Reading an antibody interface on a winged helix domain, change by change

The most distinctive residue of this site is a tyrosine near the end of a helix, with an aspartate and an arginine just before it and a small glycine-containing loop just after. A binder here has to deal with an aromatic ring, charges of both signs and exposed backbone, all close together. The target is a winged helix DNA-binding domain-containing protein, and the binder is an antibody Fv, a heavy-chain and a light-chain variable domain. Both the structures and the outcomes below are computed, and nobody has yet tested any of these designs at the bench.

Target sequence: MSDPQVPPALDKEIHHPTRLTVAAFLSGCAEAEFSAVRDYCGVSDSVLSKTVTALEKAGYVSVRKGYFGKRPRTWLSLTFTGRRALAAHLAALEQIAGAARRAGAEGAPPEA

Starting design: VH: EVQLQQSGPELVQPGASVKISCKTSGYSLTIPMIHWVKQSHGKSLEWIGGINTVFGITSYKQSFKDKATLTVDKSSSTAYMELNSLTSEDSAVYYCATNSGDYWGQGTLVTVSA VL: DILLTQSPAILSVSPGERVSFSCRASQSVGDSLHWFQQRINGSPRLLIEYAAYLASGIPSRFSGSGSGTDFTLTINSVESEDIADYYCQQNYDFPLTFGSGTKLEIK

Folding the sequences together gives this model.
Amino acid sequence: MSDPQVPPALDKEIHHPTRLTVAAFLSGCAEAEFSAVRDYCGVSDSVLSKTVTALEKAGYVSVRKGYFGKRPRTWLSLTFTGRRALAAHLAALEQIAGAARRAGAEGAPPEA
Amino acid sequence: EVQLQQSGPELVQPGASVKISCKTSGYSLTIPMIHWVKQSHGKSLEWIGGINTVFGITSYKQSFKDKATLTVDKSSSTAYMELNSLTSEDSAVYYCATNSGDYWGQGTLVTVSA
Amino acid sequence: DILLTQSPAILSVSPGERVSFSCRASQSVGDSLHWFQQRINGSPRLLIEYAAYLASGIPSRFSGSGSGTDFTLTINSVESEDIADYYCQQNYDFPLTFGSGTKLEIK
Repeated sequence: MSDPQVPPALDKEIHHPTRLTVAAFLSGCAEAEFSAVRDYCGVSDSVLSKTVTALEKAGYVSVRKGYFGKRPRTWLSLTFTGRRALAAHLAALEQIAGAARRAGAEGAPPEA
Repeated sequence: EVQLQQSGPELVQPGASVKISCKTSGYSLTIPMIHWVKQSHGKSLEWIGGINTVFGITSYKQSFKDKATLTVDKSSSTAYMELNSLTSEDSAVYYCATNSGDYWGQGTLVTVSA
Repeated sequence: DILLTQSPAILSVSPGERVSFSCRASQSVGDSLHWFQQRINGSPRLLIEYAAYLASGIPSRFSGSGSGTDFTLTINSVESEDIADYYCQQNYDFPLTFGSGTKLEIK
């Protein structure tokens, strides 16, 4: 085992199952409609709306109101700041997981 | 044209289990969320739960949490609902539907013999 | 759980009449309120999504209005094919809930 290191800080605005899933989904596209994101996350309108509000307040998600035909539609995108924050958060998670696997591979007993 | 095709009617004894299938066809690759709905004879519609078909994440109405189990098989584009410990109160038509409600299966009649 | 109360339980009208269906939510659902038609022996069919928007393939005699807690489905001129049960449903919060329904009869 190498020197103990202070674990990288996780982004508390992203470290929530729904928030992480929204950010990750949006990172794979330029923008997505609200209902597409809601369906992917498997949540209700109210849960997604609150999640988007929190991510927007954090500066990570941008909201665009528009129309498809006569129907009003809401479009979501990940901001540049949001893309960087997600990448850093995922890197921190990978570092934590990698350190745990290395400790296990060096003969630490498996968890009971 | 999206179609949700459900398995056929079931006649079962009390205490048994039944597994209803809901296969999606005529759509592009994935319907990301499938809901299950119960309709007892002559009565209103009751949401049982839903499943995210990508991650298998489920949400249940509390009264169905110990009654129903929702699963998906991504390779066959098929969602399943298993109902356990059947009683006569479980006799109903069961529907699968998309989250928007724009597509519904034809319904599966479950009859629990007295 | 958000309770949806539909009234009346039965509407009995003549062909060509204008008819309205009421749905009241126990708390605000914003515009996350949808209307379904179910004919005898049929599956539910989406009529109106998000309170006011006509679903694909639905005749223009159907319309919806409302927000928050009070919602209305209207058929401008009832036709015989409109004999069915009508349900409101909210998708604002889990558990998803339906109203008890209103039966439309043609006399």

Numbering runs sequentially along each chain as shown. The tyrosine is target Tyr40, next to Asp39 and Arg38. The loop is Gly42, Val43 and Ser44, leading into Asp45 and Ser46, and a nearby strand offers Arg71, Pro72 and Arg73. In the starting model the heavy chain covers the Tyr40 side: Pro32 lies against Asp39, Asn52 hydrogen-bonds to the backbone of Tyr40, and Val54 and Phe55 rest on the Tyr40 side chain. The light chain takes the rest. Tyr50 hydrogen-bonds to Arg38 and Asp45, Glu49 forms a salt bridge with Arg71, and CDR-L3 (Asn91 to Phe94) runs along the loop and Ser46.

Step 1 makes two changes in CDR-L3, light-chain Asp93→Gly + Phe94→Leu. The pair is predicted to be very harmful, so the starting design remains the current lead. Before the changes, Asp93 hydrogen-bonds to target Ser46 and Phe94 sits against Val43 and Ser44. Afterwards the model cannot place either residue reliably, so there are no new contacts to read. A likely reason is that glycine has no side chain with which to keep the bond to Ser46, though the pair does not show which change matters more.

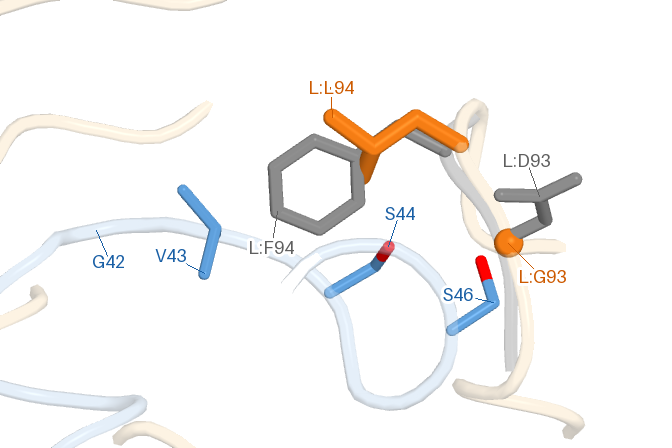
Light-chain Phe94→Leu and Asp93→Gly laid onto the earlier design's pose, with the old side chains in gray, the new ones in orange and target residues Gly42, Val43, Ser44 and Ser46 in blue. The close-ups each come from a single predicted structure, whose polar contacts are dashed; the discussion ignores those that don't recur across predictions.

Step 2 pairs heavy-chain Asn52→Asp, in CDR-H2, with light-chain Tyr50→Val, in CDR-L2. It is expected to be a far weaker binder, and the current lead does not change. Asn52 had been bonding to the backbone of Tyr40, and Tyr50 to Arg38 and Asp45. Neither replacement gets a dependable position in the model. Valine has no polar group in its side chain, so it cannot replace the hydrogen bonds of Tyr50, which probably contributes. How much the aspartate adds to the damage is unknown from this step.

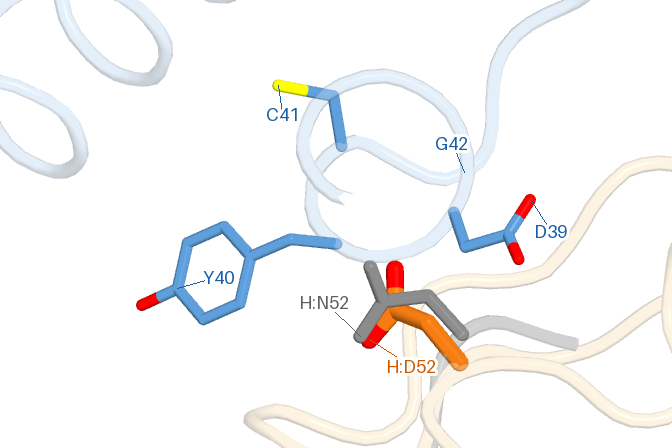
Heavy-chain Asn52→Asp laid onto the earlier design's pose, beside target residues Asp39, Tyr40, Cys41 and Gly42.

Step 3 is a single change at the same CDR-H2 position, heavy-chain Asn52→Lys. Predicted affinity decreases by a large margin, and the start is still the current lead. Here nothing else has changed, so the loss belongs to this position. The hydrogen bond from Asn52 to the Tyr40 backbone can no longer be counted on, because the lysine has no trustworthy placement. Lysine is longer than asparagine and carries a positive charge, and a spot that suits a compact neutral amide may not accept that.

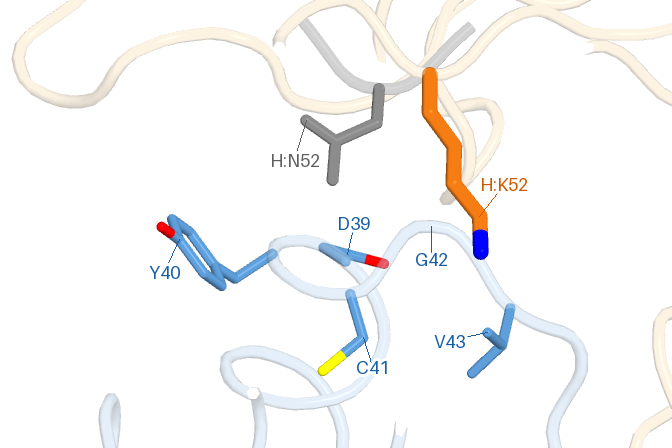
Heavy-chain Asn52→Lys, beside target residues Asp39, Tyr40, Cys41, Gly42 and Val43.

Step 4 combines heavy-chain Asn52→Phe with light-chain Phe94→Met, in CDR-L3. This too is predicted to be very harmful, and the current lead stays put. Asn52 gives up its bond to the Tyr40 backbone, and Phe94 its contact with Val43 and Ser44, while the new side chains have no clear position. A phenylalanine side chain cannot form the hydrogen bond that asparagine made, a plausible part of the loss. The share due to methionine at 94 cannot be separated out.

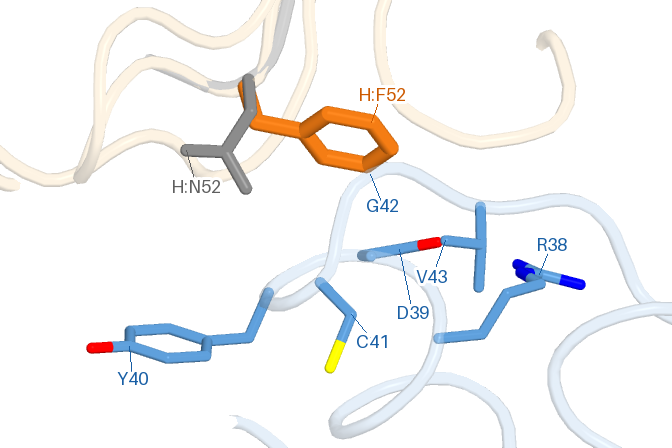
Heavy-chain Asn52→Phe laid onto the earlier design's pose, beside target residues Arg38, Asp39, Tyr40, Cys41, Gly42 and Val43.

Step 5 moves to CDR-L2 with light-chain Tyr53→Asn + Ala55→Met. The result is expected to be a stronger binder, by a plain margin, and it becomes the current lead. Tyr53 lay against Arg71 and Pro72, and the smaller Asn53 still does. Ala55 had no lasting contact with the target, whereas Met55 just reaches Arg71. That slight extra contact may help, but the contacts change too little to explain the gain fully, and the two changes were not tried apart.

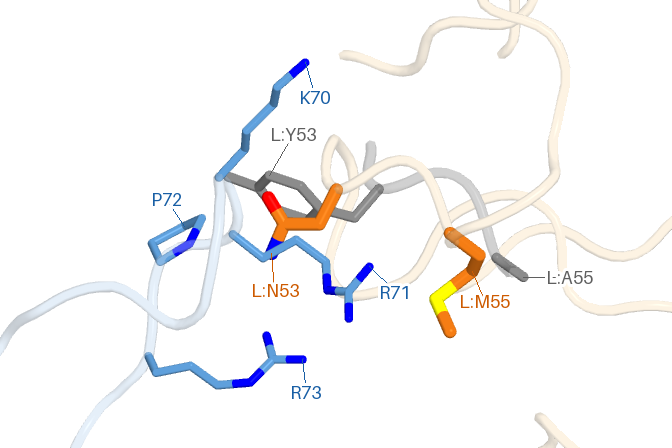
Light-chain Tyr53→Asn and Ala55→Met, beside target residues Lys70, Arg71, Pro72 and Arg73.

Step 6 tries light-chain Glu49→Ala + Asp93→Glu on that lead. The pair is predicted to be very harmful and is not carried forward. Glu49 is a framework residue, and in the current lead it forms salt bridges with both Arg71 and Arg73. Asp93 still bonds to Ser46. In the variant neither position can be modelled with confidence. Alanine has no charge to offer the two arginines, which is probably costly. Glutamate keeps the charge of aspartate but is longer, and its own effect remains unclear.

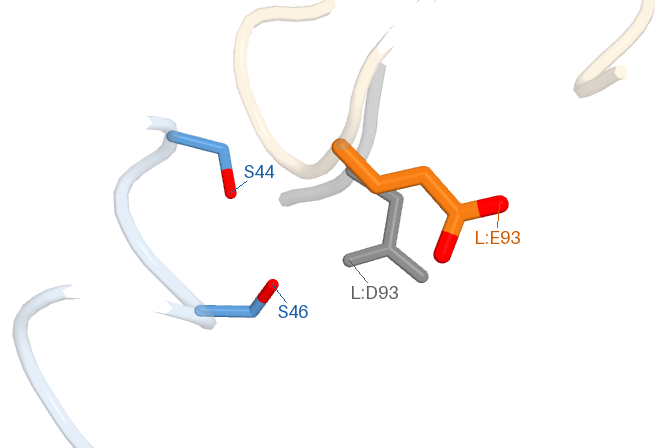
Light-chain Asp93→Glu, beside target residues Ser44 and Ser46.

Step 7 puts in two histidines, light-chain Asn53→His + Asp93→His. It is expected to be a far weaker binder, so the lead from step 5 stands. Asn53 had been touching Arg71 and Pro72, and Asp93 bonding to Ser46, but the model gives no secure position for either histidine. Both replacements bring a bulkier ring into places held by small side chains, and that may be the trouble. Which of the two does the harm is not shown.

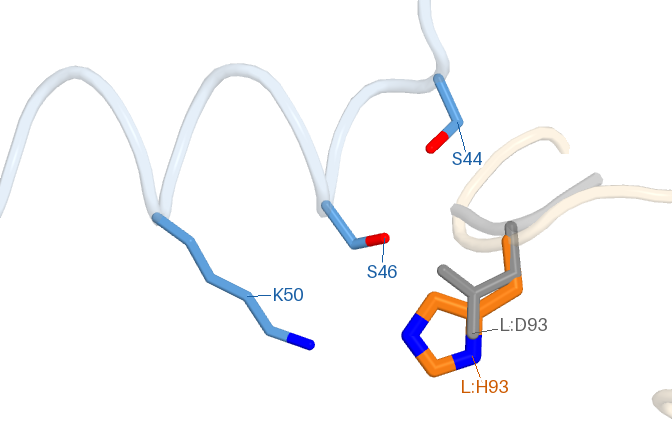
Light-chain Asp93→His laid onto the earlier design's pose, beside target residues Ser44, Ser46 and Lys50.

Step 8 is one change in CDR-H1, heavy-chain Pro32→Tyr. Predicted affinity increases by a large margin, and this design is the new current lead. Pro32 touched only Asp39, while Tyr32 lies against Phe25, Asp39 and Tyr40. The likely reason is that a large aromatic side chain covers more of this partly aromatic patch than a proline can. Nearby, heavy-chain Phe55 gains contact with Thr21 and Ser100 gains a hydrogen bond to Arg38, while Asn99 loses its hydrogen bond to Asp39.

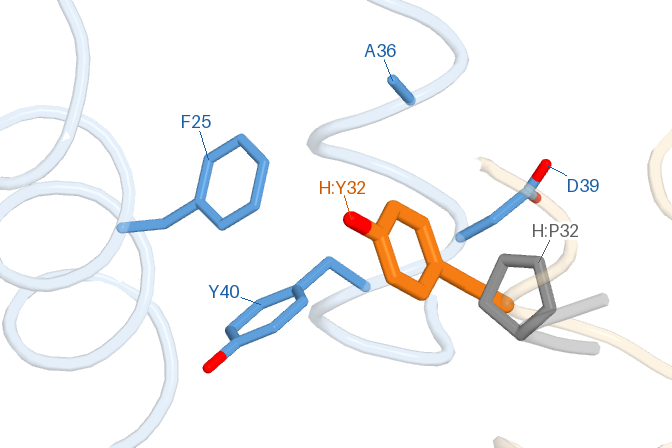
Heavy-chain Pro32→Tyr, beside target residues Phe25, Ala36, Asp39 and Tyr40.

Step 9 returns to CDR-H2 with heavy-chain Asn52→Gln alone. The change is predicted to be harmful, though less so than the earlier ones at this position, and the lead is kept. Asn52 now bonds to the backbone of both Asp39 and Tyr40. Gln52 keeps only the Tyr40 bond and adds contact with the Tyr40 side chain, while Phe55 loses Thr21. Glutamine has the same amide group on a longer arm, which may be why part of the bonding survives.

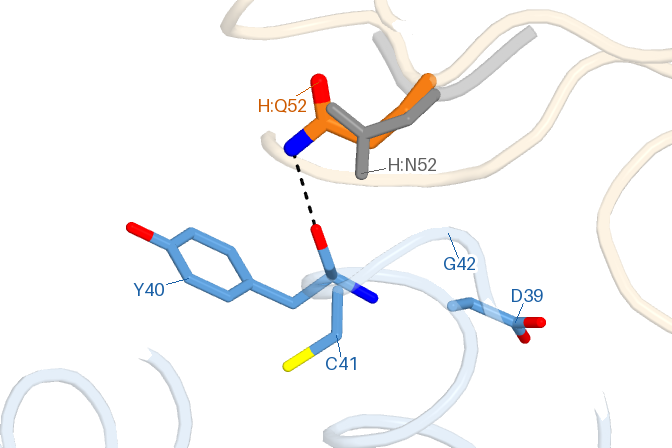
Heavy-chain Asn52→Gln, beside target residues Asp39, Tyr40, Cys41 and Gly42.

Step 10 repeats that change with a neighbor in CDR-H3, heavy-chain Asn52→Gln + Ser100→Asn. Again the design is expected to be a weaker binder, and the current lead is unchanged. Gln52 bonds to the Tyr40 backbone and touches Tyr40 and Gly42, but the Asp39 bond is gone. Asn100 keeps the hydrogen bond to Arg38 that Ser100 made, as a polar side chain plausibly can. Phe55 loses its contacts with Thr21 and Tyr40.

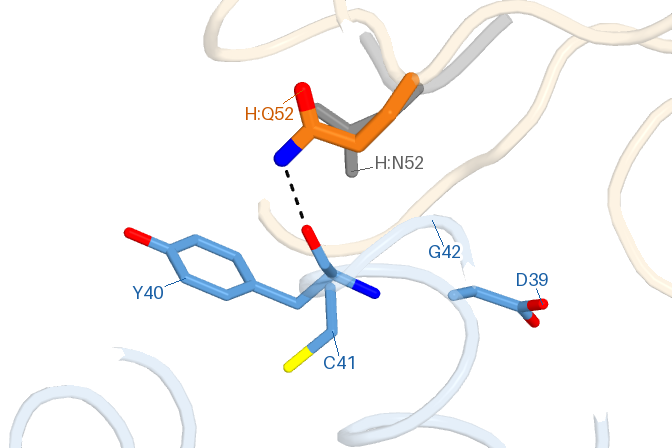
Heavy-chain Asn52→Gln as modelled in step 10, beside target residues Asp39, Tyr40, Cys41 and Gly42.

Step 11 goes back to the light chain with Met55→Gln + Asp93→Asn. The pair is predicted to be harmless, with no real gain or loss, so the lead stays. Gln55 touches Arg71 more lightly than Met55 did. Asn93 keeps the hydrogen bond to Ser46, which suggests that position 93 can do without its negative charge if a polar group of similar size remains. Asn53 gains a bond to the Pro72 backbone, while Glu49 loses its salt bridge with Arg73.

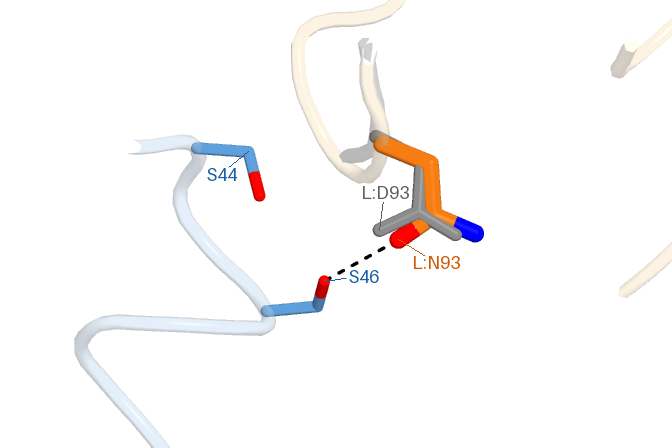
Light-chain Asp93→Asn, beside target residues Ser44 and Ser46.

Step 12 is a single change in CDR-L1, light-chain Ser32→Tyr. It is expected to be a weaker binder and is set aside. Ser32 both touches Asp45 and hydrogen-bonds to it, whereas Tyr32 only touches it. Asn91 picks up a hydrogen bond to Asp45, but that does not seem to make up the difference. The small serine probably suits this spot better than a bulky ring.

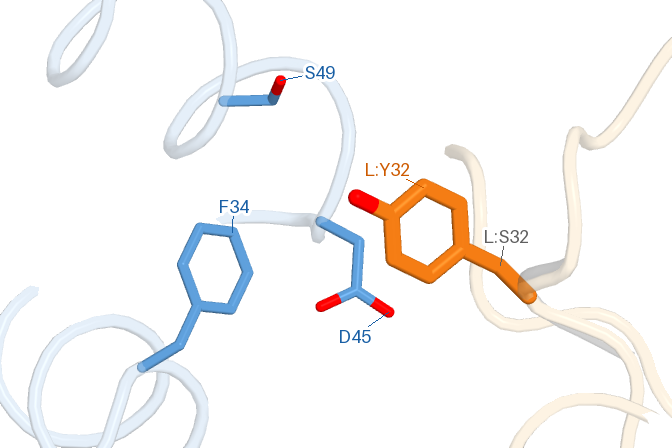
Light-chain Ser32→Tyr, beside target residues Phe34, Asp45 and Ser49.

Step 13 changes CDR-H1 with heavy-chain Leu29→Asp. Predicted affinity stays about the same, and the current lead is retained. Neither Leu29 nor Asp29 has a lasting contact with the target. A side chain that does not meet the target would be expected to matter little, even when its character changes from greasy to charged.

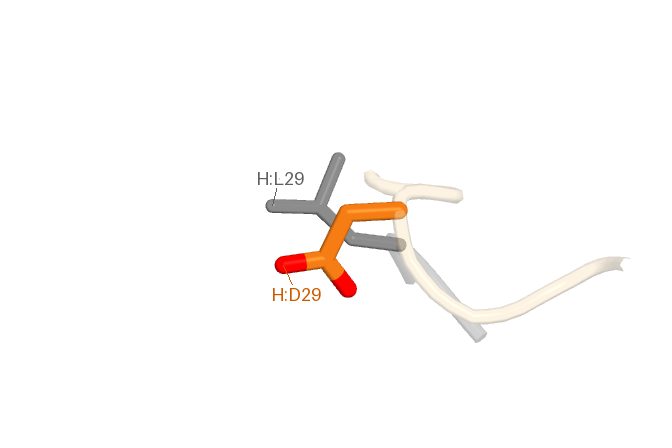
Heavy-chain Leu29→Asp, with no target residue close enough to be drawn.

Step 14 joins two heavy-chain changes, Asn52→Gln in CDR-H2 + Asn99→Gly in CDR-H3. This design is predicted to be a plainly stronger binder and takes over as the current lead. Gln52 behaves as in step 9, bonding to the Tyr40 backbone and resting on its side chain. Asn99 had lain against Asp39, and Gly99 only grazes Arg38 and Asp39, while Phe55 loses its firmer contacts with Thr21 and Tyr40. Since Gln52 alone looked harmful on the same lead, the glycine appears to make the difference, at least beside Gln52. The contacts do not explain why, as they mostly shrink.

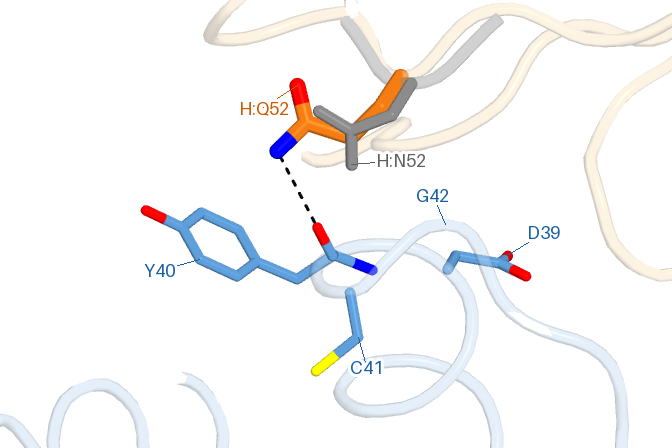
Heavy-chain Asn52→Gln as modelled in step 14, beside target residues Asp39, Tyr40, Cys41 and Gly42.

Step 15 tests heavy-chain Phe55→His + Gly99→Leu. The pair is predicted to be harmful, and the lead from step 14 holds. His55 gains a hydrogen bond to Tyr40, where Phe55 had only a light touch. Leu99 has no lasting contact, and Met33 loses Gly42. One new bond evidently does not rescue the design, and the bulk of leucine where glycine sat may be part of the cost, though the pair leaves that open.

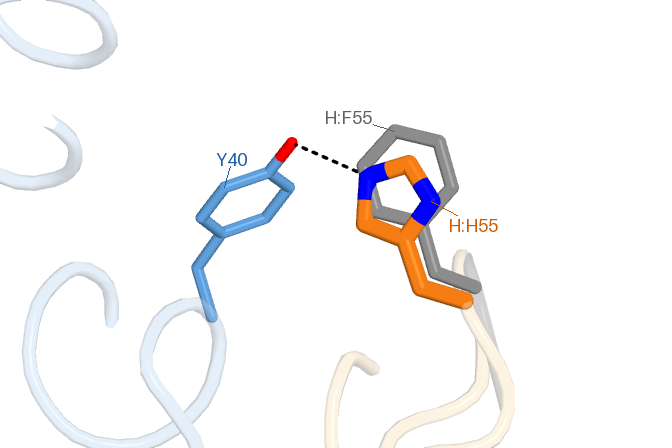
Heavy-chain Phe55→His, beside target residue Tyr40.

Step 16 combines heavy-chain Ile57→Lys, in CDR-H2, with Ser100→Asn, in CDR-H3. The outcome is predicted to be neutral, so the current lead is not replaced. Ile57 made no lasting contact, while Lys57 hydrogen-bonds to the backbone of Cys41. Asn100 keeps the bond to Arg38. The added bond brings no predicted benefit, and the contacts do not say why.

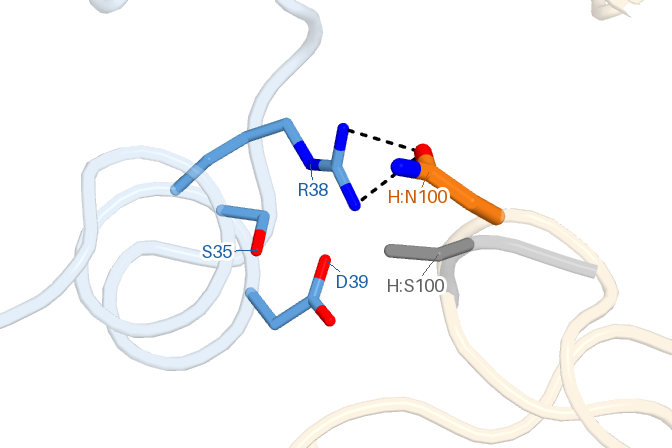
Heavy-chain Ser100→Asn, beside target residues Ser35, Arg38 and Asp39.

The best design overall is therefore the one from step 14. It carries heavy-chain Pro32→Tyr, Asn52→Gln and Asn99→Gly with light-chain Tyr53→Asn and Ala55→Met, and is predicted to be a far stronger binder than the start.

Best design: VH: EVQLQQSGPELVQPGASVKISCKTSGYSLTIYMIHWVKQSHGKSLEWIGGIQTVFGITSYKQSFKDKATLTVDKSSSTAYMELNSLTSEDSAVYYCATGSGDYWGQGTLVTVSA VL: DILLTQSPAILSVSPGERVSFSCRASQSVGDSLHWFQQRINGSPRLLIEYAANLMSGIPSRFSGSGSGTDFTLTINSVESEDIADYYCQQNYDFPLTFGSGTKLEIK

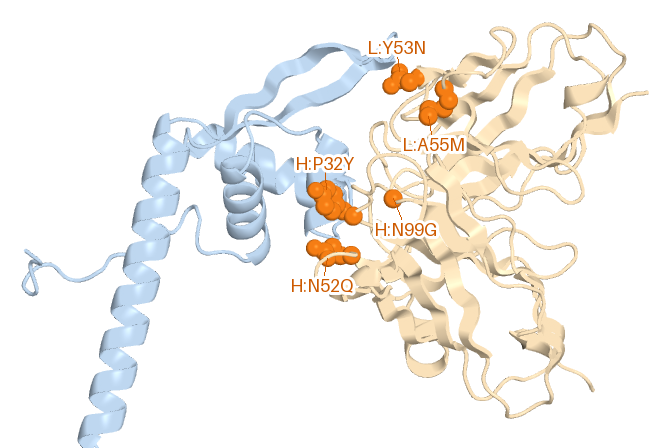
The whole final complex, with the target in pale blue, the binder in pale orange and the side chains that differ from the start as orange spheres.

As for what this target wants from a binder, the predictions favor a large aromatic side chain at heavy-chain 32, against Phe25, Asp39 and Tyr40, and this is the clearest lesson because the change was made alone. Heavy-chain 52 calls for a neutral amide that can bond to the Tyr40 backbone. Lysine there is strongly disfavored, aspartate and phenylalanine failed in pairs, and glutamine looks useful only with glycine at 99. At 99 itself, the predictions lean toward little or no side chain. Heavy-chain 100 seems to accept serine or asparagine, both of which bond to Arg38.

On the light chain, position 32 favors a small polar residue facing Asp45. Position 93 favors aspartate or asparagine, which bond to Ser46, while glycine, glutamate and histidine all appeared in failing pairs. With less certainty, the predictions support keeping an acid at 49 for Arg71 and Arg73, tyrosine at 50 for Arg38 and Asp45, and phenylalanine at 94 against the loop, since each was replaced only alongside another change. Asparagine at 53 with methionine at 55 works well as a pair near Arg71 and Pro72. What to avoid, on this evidence, is bulk at light-chain 32, charge at heavy-chain 52, and any exchange that removes a side chain's hydrogen bond or salt bridge without replacing it.